# Fitting a minibinder to a Caryophanon macro domain

How can a small helical protein grip a surface made mostly of loops? This site on a macro domain-containing protein from Caryophanon mixes greasy methionine, phenylalanine and proline side chains with polar groups, whose hydrogen bonds to water are costly to break unless replaced.

Target sequence: MPYEFVNTPIEQMSVEAIVNPTNMFMQFSEGLSARLSECAGPAMQQDCTKLAPLHADEILITQGYNLPAKWVLHVLVPQWIEQGEEAISLCYARILQDAVTQRIHSLAMPLLCCEQVGFPKERSRQLATEVMDVFLRKHPTLHIYITDEQTPSA

Starting binder: QRYNFPEKLIDKAAEAYIAHGAITQKAVDKMSDEEKNDLANEVYDAITPMFFNGGLTLKEIIKKFPGFSEKDLVDLAKGDPEVYEAFKKELQ

Folding the sequences together gives this model.
Amino acid sequence: MPYEFVNTPIEQMSVEAIVNPTNMFMQFSEGLSARLSECAGPAMQQDCTKLAPLHADEILITQGYNLPAKWVLHVLVPQWIEQGEEAISLCYARILQDAVTQRIHSLAMPLLCCEQVGFPKERSRQLATEVMDVFLRKHPTLHIYITDEQTPSA
Amino acid sequence: QRYNFPEKLIDKAAEAYIAHGAITQKAVDKMSDEEKNDLANEVYDAITPMFFNGGLTLKEIIKKFPGFSEKDLVDLAKGDPEVYEAFKKELQ
């Protein structure tokens, strides 16, 4: 299978790259970003402070620092309430395209917009699946892990 | 600490959010001055570590915020004496 859903915390994933959905200024002060910052060590925040702000169309790549992952892809959380669900689908697509462009073969990412802005997990899963089903037909060497720290229902 | 900024600066902060795709023009059109002031405080909170921890000059910082001048950054710091003096010193 070219993708799978896992409940391993993303900061523990030993993959080539992980995705950090974050705010415009890359202030890693709460939620998933805070956990990543804590595990990565202080240099990730220090480097990202100099590179902020993020554009909505931008994916910023940094090293993994003290994380098991080699790279971190920092992205602005989609503004779905005002821009619609299409903003979420586009963000998934940009992440996958950038992973291919960077020659990443294993990628872990959370369901977008769920933790930070309360978007329904099942709907984000559907959007991700739709994007991955189309995209991975062209890119069979990319393996994707969708992380959800809340245990998926049996 | 939260500051109250003049209309010029709160409008520029909102425009910077639009320029980065962080908020839409439609959303800004519905915002009160108080809500735009919250955005300006977030800009101020982001700029200070860029300068003090990141080692960026005011010239480098304004490249990240279209529409802001170096003087605008000094004006954002007016309520914070230590930052204000540091920004003024670099500007002149």
């Amino acid at each position: 299978m070219p993708y799978e859903f896992v409940n391993t915390p993303i900061e523990q994933m030993s993959v080539e790259a992980i995705v950090n959905p974050t705010n415009m200024f890359m202030q890693f002060s709460e939620g998933l970003s805070a956990r990543l910052s804590e595990c990565a060590g202080p240099a990730m925040q220090q480097d990202c402070t100099k590179l902020a702000p993020l554009h909505a169309d931008e994916i910023l790549i940094t090293q993994g620092y003290n994380l098991p992952a080699k790279w971190v892809l920092h992205v602005l959380v989609p503004q779905w309430i005002e821009q619609g669900e299409e903003a979420i689908s586009l963000c998934y697509a940009r992440i996958l395209q950038d992973a291919v462009t960077q020659r990443i073969h294993s990628l872990a990412m959370p369901l977008l917009c769920c933790e930070q802005v309360g978007f329904p997990k099942e709907r984000s899963r559907q959007l991700a699946t739709e994007v991955m089903d189309v995209f991975l037909r062209k890119h069979p060497t990319l393996h994707i892990y969708i992380t959800d720290e809340q245990t998926p229902s049996a | 600490q939260r500051y109250n900024f003049p209309e010029k600066l709160i409008d520029k902060a909102a425009e910077a959010y639009i320029a980065h795709g962080a908020i839409t023009q439609k959303a800004v059109d519905k915002m009160s001055d108080e809500e735009k002031n919250d955005l300006a405080n977030e800009v101020y909170d982001a700029i200070t570590p860029m300068f003090f921890n990141g080692g960026l000059t005011l010239k480098e910082i304004i490249k990240k915020f279209p529409g802001f001048s170096e003087k605008d950054l000094v004006d954002l710091a007016k309520g914070d004496p230590e930052v204000y003096e540091a920004f003024k010193k670099e500007l002149q």

Every structure here is predicted, and every statement about binding is drawn from those predictions, not from measurement. Each variant is built from the best design so far and compared with it. Target residues are labelled as such; all others belong to the binder.

## p.His20Leu and p.Met50Leu

Q: His20, in helix 1, lies against target Met24, Pro53 and His55 and shares a backbone hydrogen bond with target Ala56. Met50, in helix 3, meets target Thr49 and Ala52. What if both become leucine?

A: Binding becomes far less likely, by the model, and no reliable pose emerges. Branched leucine may fit either position poorly.

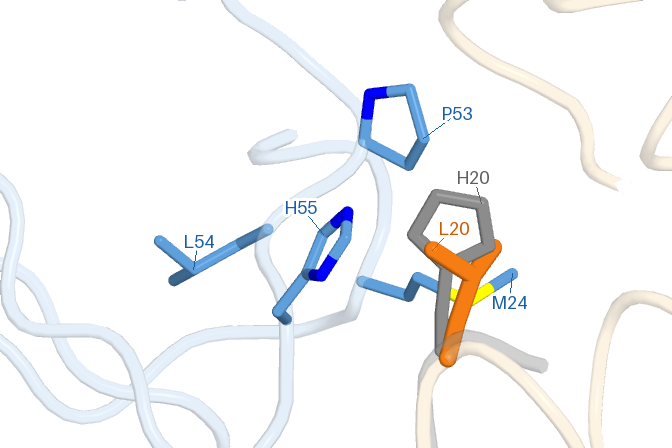
p.His20Leu, with the old side chain gray, the new one orange, and target Met24, Pro53, Leu54 and His55 blue. Throughout, dashed lines are the polar contacts of just the one model drawn; the discussion ignores those that don't recur across predictions.

## p.Tyr17Met and p.Ala46Gln

Q: Tyr17, in helix 1, covers target Met24 and Phe25, and Ala46, in helix 3, meets that same phenylalanine. How do methionine and glutamine compare?

A: The model finds this variant far less likely to bind and cannot place it confidently. Losing a ring or crowding position 46 could be responsible.

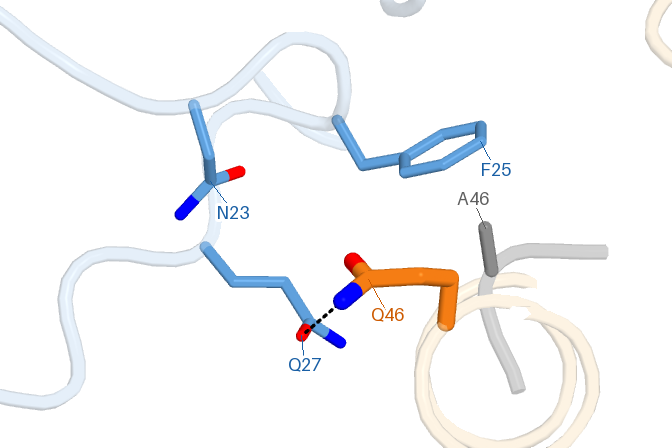
p.Ala46Gln beside target Asn23, Phe25 and Gln27.

## p.Tyr17Glu and p.His20Met

Q: Tyr17 and His20 both rest against target Met24. What follows when they become glutamate and methionine?

A: Predicted binding is far less likely, with no dependable pose. Two rings disappear, and a charge beside greasy residues is probably costly.

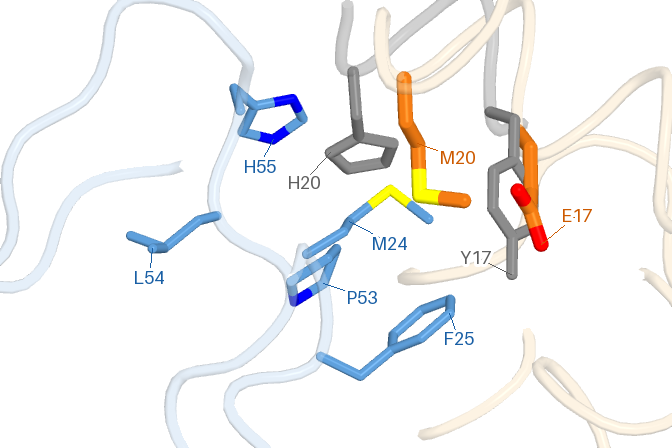
p.Tyr17Glu and p.His20Met with target Met24, Phe25, Pro53, Leu54 and His55.

## p.His20Tyr and p.Lys64Met

Q: Lys64, in helix 4, hydrogen-bonds to the backbone of target Lys50 and Ala52 and, like His20, touches target Pro53. What does replacing both do?

A: It makes binding far less likely in the model, leaving the pose uncertain. Methionine cannot donate lysine's hydrogen bonds, though tyrosine may also contribute.

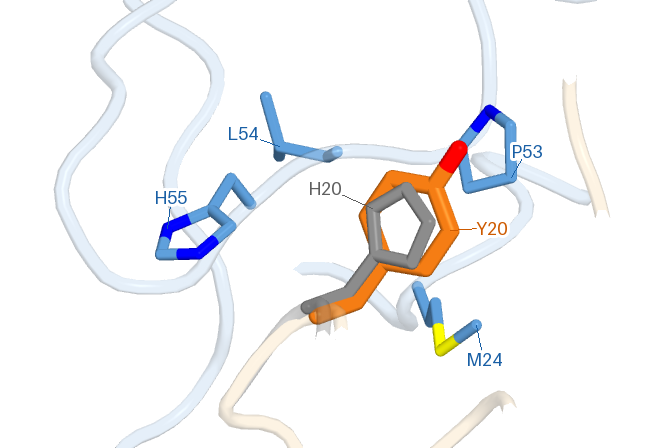
p.His20Tyr near target Met24, Pro53, Leu54 and His55.

## p.Pro49Ile and p.Lys64Phe

Q: Pro49, in helix 3, contacts target Thr49, while Lys64 bonds to the target backbone. How do isoleucine and phenylalanine fare?

A: This variant is far less likely to bind, by the model, and has no trustworthy pose. Losing lysine's amino group is again a plausible but unisolated cause.

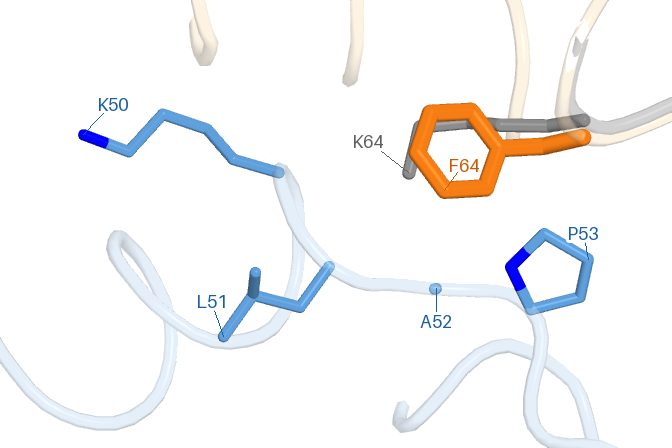
p.Lys64Phe, laid onto the earlier design's pose, with target Lys50, Leu51, Ala52 and Pro53.

## p.Gly21Asn and p.Leu56Ala

Q: In the binder's loops, Gly21 skims target Ala56, Leu76, Gln79 and Gln83, and Leu56 grazes target Lys50. What happens when both change?

A: The modelled chance of binding falls sharply, and no clear pose remains. The first loop may need glycine's compactness, or leucine may support the binder's shape.

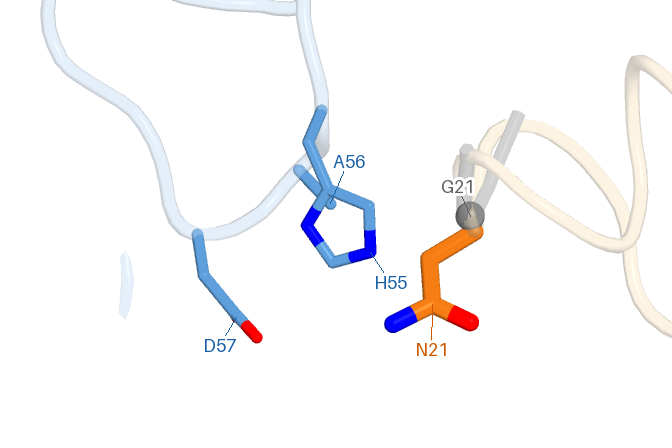
p.Gly21Asn beside target His55, Ala56 and Asp57.

## p.Ala19Ser and p.Lys64Met

Q: Ala19, in helix 1, brushes target His55, and Lys64 reaches target Lys50 and Ala52. What comes of serine and methionine here?

A: The model rates binding far less likely and settles on no pose. Every variant replacing Lys64 fares this way, suggesting its hydrogen bonds matter, although each carries a second change.

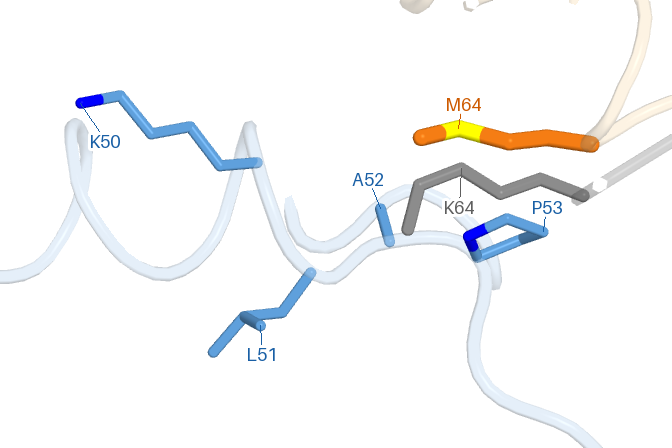
p.Lys64Met near target Lys50, Leu51, Ala52 and Pro53.

## p.Glu42Asp and p.Asp45Ala

Q: In helix 3, Glu42 lightly contacts target Phe25, and Asp45 target Gln27. What if one acid is shortened and the other removed?

A: The variant is about as likely to bind, by the model, and is not kept. Both contacts stay faint, consistent with side chains at the rim.

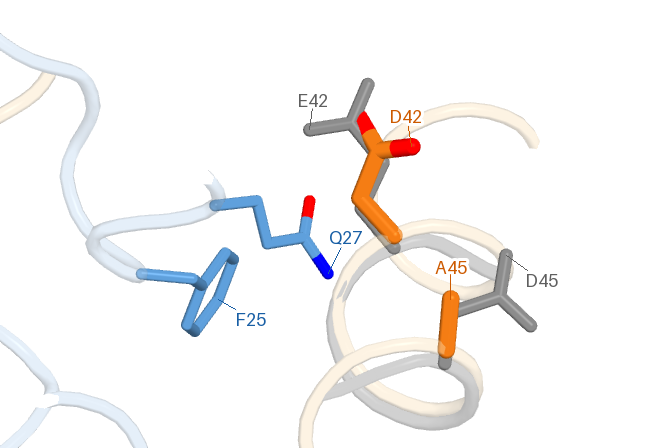
p.Glu42Asp and p.Asp45Ala with target Phe25 and Gln27.

## p.Tyr17Phe and p.Ala19Gln

Q: Tyr17 sits on target Met24 and Phe25, while Ala19 just reaches target His55. How do phenylalanine and glutamine compare?

A: The model finds binding more likely, and both changes carry forward. Phe17 keeps both partners and Gln19 gains a backbone hydrogen bond with target His55, although Phe65 leaves target Pro53. The less polar ring, the new bond or both may help.

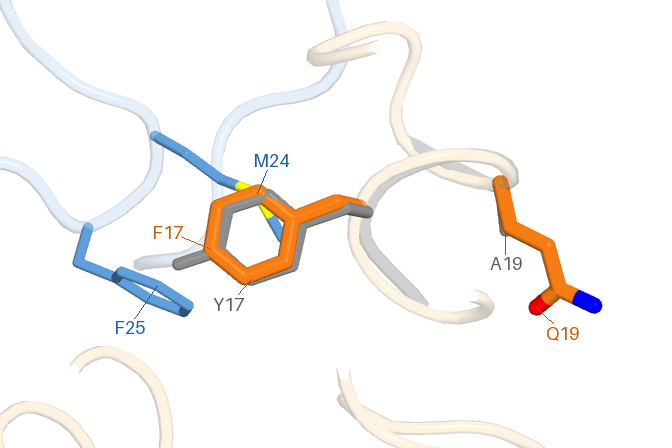
p.Tyr17Phe and p.Ala19Gln with target Met24 and Phe25.

## p.Val43Ile and p.Leu56Tyr

Q: Val43, in helix 3, grazes target Phe25, as Leu56 does target Lys50. What does enlarging both do?

A: Binding is far less likely by prediction. Ile43 remains marginal, while Tyr56 presses against target Lys50 and hydrogen-bonds to its backbone. Asp45 loses a backbone hydrogen bond with target Gln27, so the added bulk may shift helix 3.

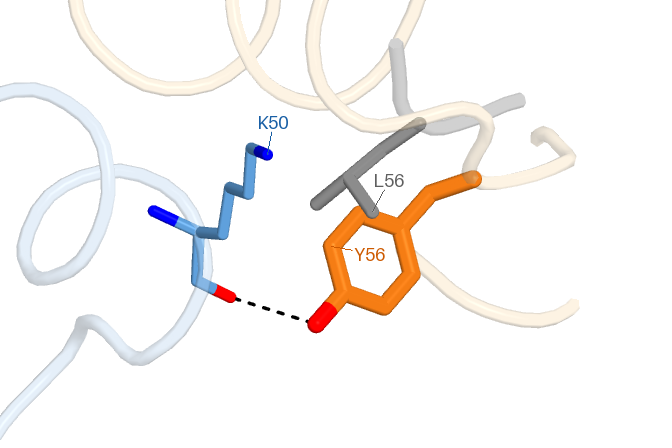
p.Leu56Tyr beside target Lys50.

## p.His20Phe

Q: His20 touches target Met24, Pro53 and His55. What happens with phenylalanine as the only change?

A: The design is less likely to bind, by the model. Phe20 keeps the backbone bond with target Ala56 but trades target His55 for target Phe25, perhaps seating the ring less well.

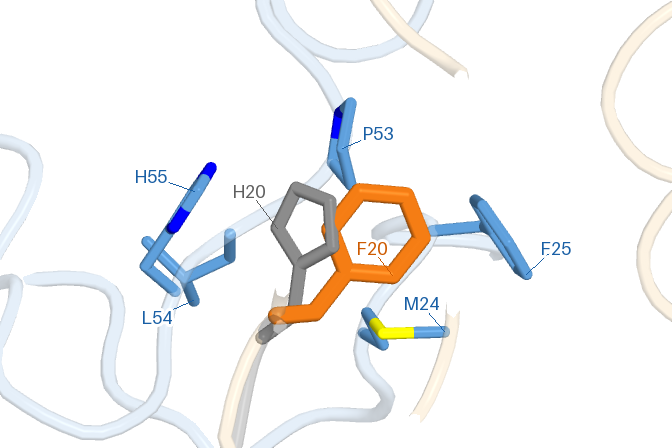
p.His20Phe with target Met24, Phe25, Pro53, Leu54 and His55.

## p.Ala16Leu

Q: Ala16, in helix 1, has only slight contact with target Met24. What does leucine do here?

A: It makes predicted binding more likely and is kept. Leu16 lies against target Met24 and Phe25, probably burying more greasy surface. Elsewhere, Met50 gains contact with target Thr49, and Lys64 loses target Pro53.

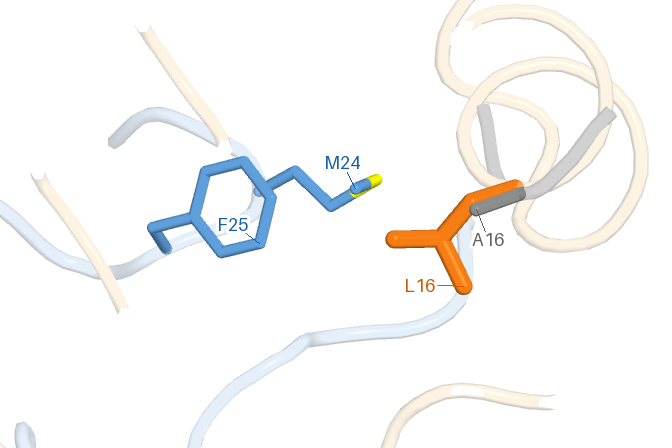
p.Ala16Leu beside target Met24 and Phe25.

## p.Ala46Tyr

Q: Ala46 rests against target Phe25. How does tyrosine fare in its place?

A: By the model, binding is far less likely. Tyr46 touches target Phe25, Thr49 and Ala52, hydrogen-bonding to the backbone of the last two. Despite further gains elsewhere, Asp45, Pro49 and Met50 all lose contacts, suggesting that the large ring displaces helix 3.

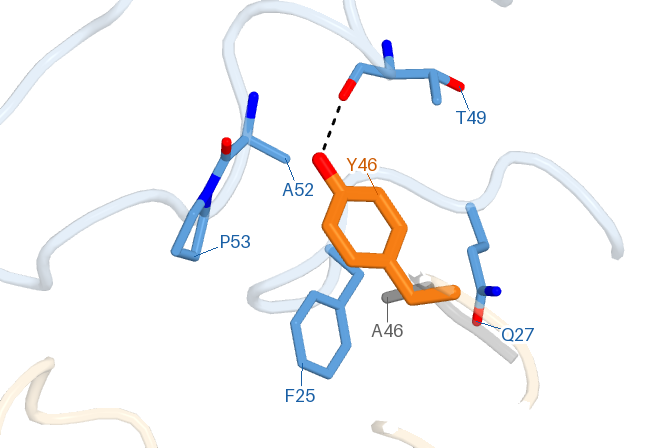
p.Ala46Tyr among target Phe25, Gln27, Thr49, Ala52 and Pro53.

## p.Gln19Leu

Q: Gln19 makes a backbone hydrogen bond with target His55. What if it becomes leucine?

A: The predicted likelihood of binding is essentially unchanged, so Gln19 stays. Leu19 keeps the bond, which apparently does not require glutamine's side chain, and Ala22 gains a backbone bond with target Gln79.

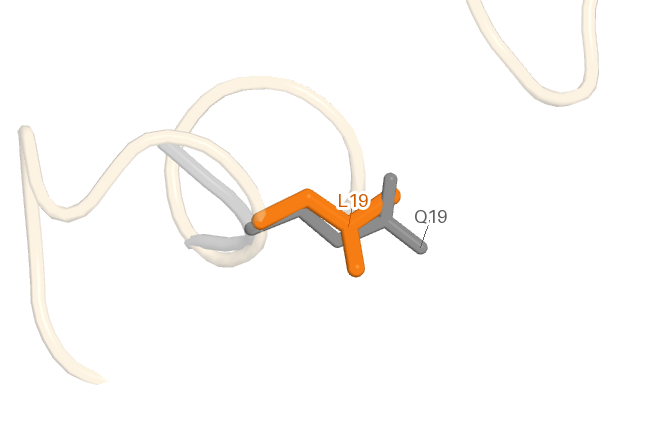
p.Gln19Leu, with no target residue close enough to draw.

## p.Leu56Ala

Q: Leu56 only brushes target Lys50. What follows from trimming it to alanine?

A: The model judges the variant less likely to bind. Position 56 loses steady contact, Leu16 leaves target Phe25, and Asp45 and Lys64 lose bonds with target Gln27 and Ala52, respectively, though Phe65 regains target Pro53. Leucine may brace the binder's shape.

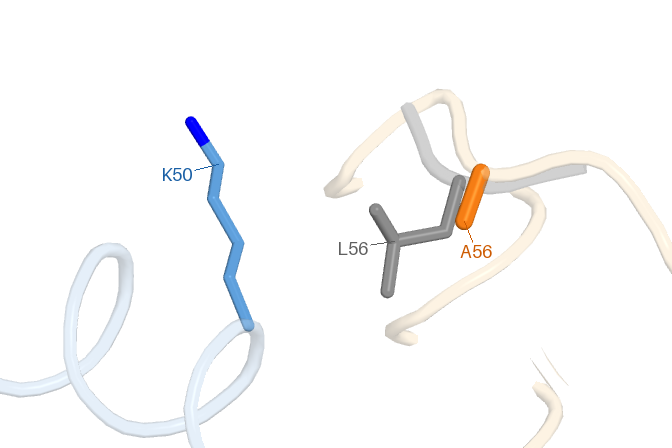
p.Leu56Ala near target Lys50.

## p.His20Leu and p.Gly21Val

Q: His20 contacts target Met24, Pro53 and His55, while Gly21 skims target Ala56, Leu76 and Gln83. How do two branched side chains fare?

A: Modelled binding is far less likely, without a reliable pose. As with earlier variants, losing either the ring or the glycine could explain it.

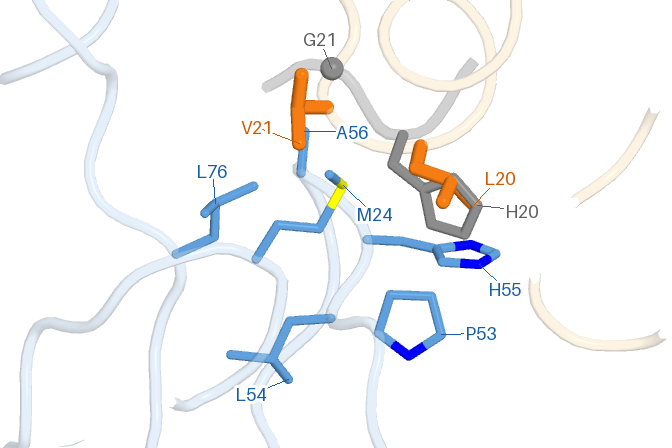
p.His20Leu and p.Gly21Val with target Met24, Pro53, Leu54, His55, Ala56 and Leu76.

## p.Ala46Glu and p.Gly54Ala

Q: In helix 3, Ala46 meets target Phe25 and Gly54 grazes target Lys50. What if both grow?

A: The variant is far less likely to bind in the model. Glu46 keeps its partner and hydrogen-bonds to target Gln27, and Ala54 settles against target Lys50. However, Leu16, Asp45 and Pro49 lose contacts, again consistent with crowding at position 46.

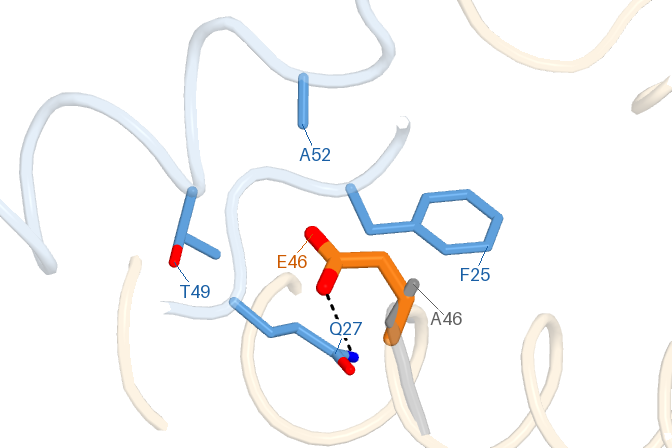
p.Ala46Glu beside target Phe25, Gln27, Thr49 and Ala52.

## p.His20Phe and p.Phe65Met

Q: His20 lies against target Met24, Pro53 and His55, and loop residue Phe65 against target Phe25. What happens when they change together?

A: Binding is more likely, by the model, and both changes are kept. Phe20 preserves histidine's contacts, including target His55. Met65 has no steady partner, while Val43 now meets target Phe25. Since p.His20Phe alone was unfavorable earlier, its fit may depend on Met65, Leu16 or both.

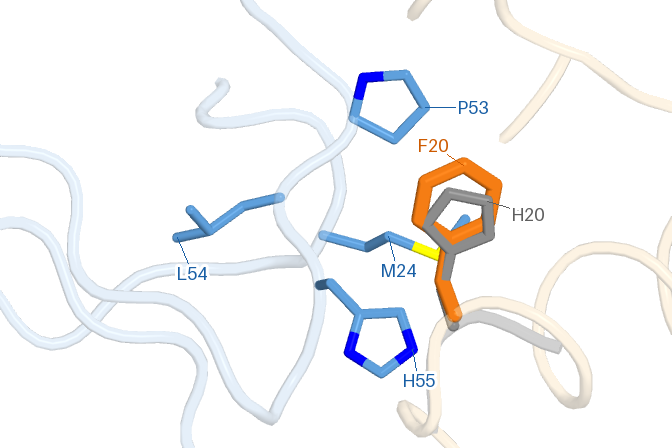
p.His20Phe with target Met24, Pro53, Leu54 and His55.

## The resulting design

The best design overall carries p.Ala16Leu, p.Tyr17Phe, p.Ala19Gln, p.His20Phe and p.Phe65Met. The model places it confidently and finds it far more likely to bind than the starting binder.

Final sequence: QRYNFPEKLIDKAAELFIQFGAITQKAVDKMSDEEKNDLANEVYDAITPMFFNGGLTLKEIIKKMPGFSEKDLVDLAKGDPEVYEAFKKELQ

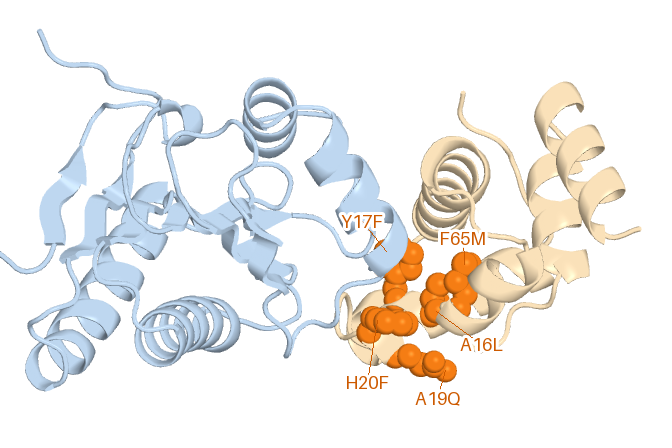
The whole final complex, with the target pale blue, the binder pale orange and the changed side chains as orange spheres.

## What this target wants

The predictions favor hydrophobic cover for target Met24 and Phe25, supplied by Leu16, Phe17, Val43 and a small Ala46. At position 20 they favor a ring that reaches target Met24, Pro53 and His55, with the choice of histidine or phenylalanine depending on its surroundings. Backbone hydrogen bonds at positions 19 and 20, Lys64's bonds to the target backbone, and Met50 against target Thr49 and Ala52 complete the main interface.

The predictions disfavor bulk at position 46, even when it adds contacts, and trimming Leu56. Paired changes also argue, less directly, against replacing Lys64 or Gly21, enlarging Leu56, or removing the rings at positions 17 and 20.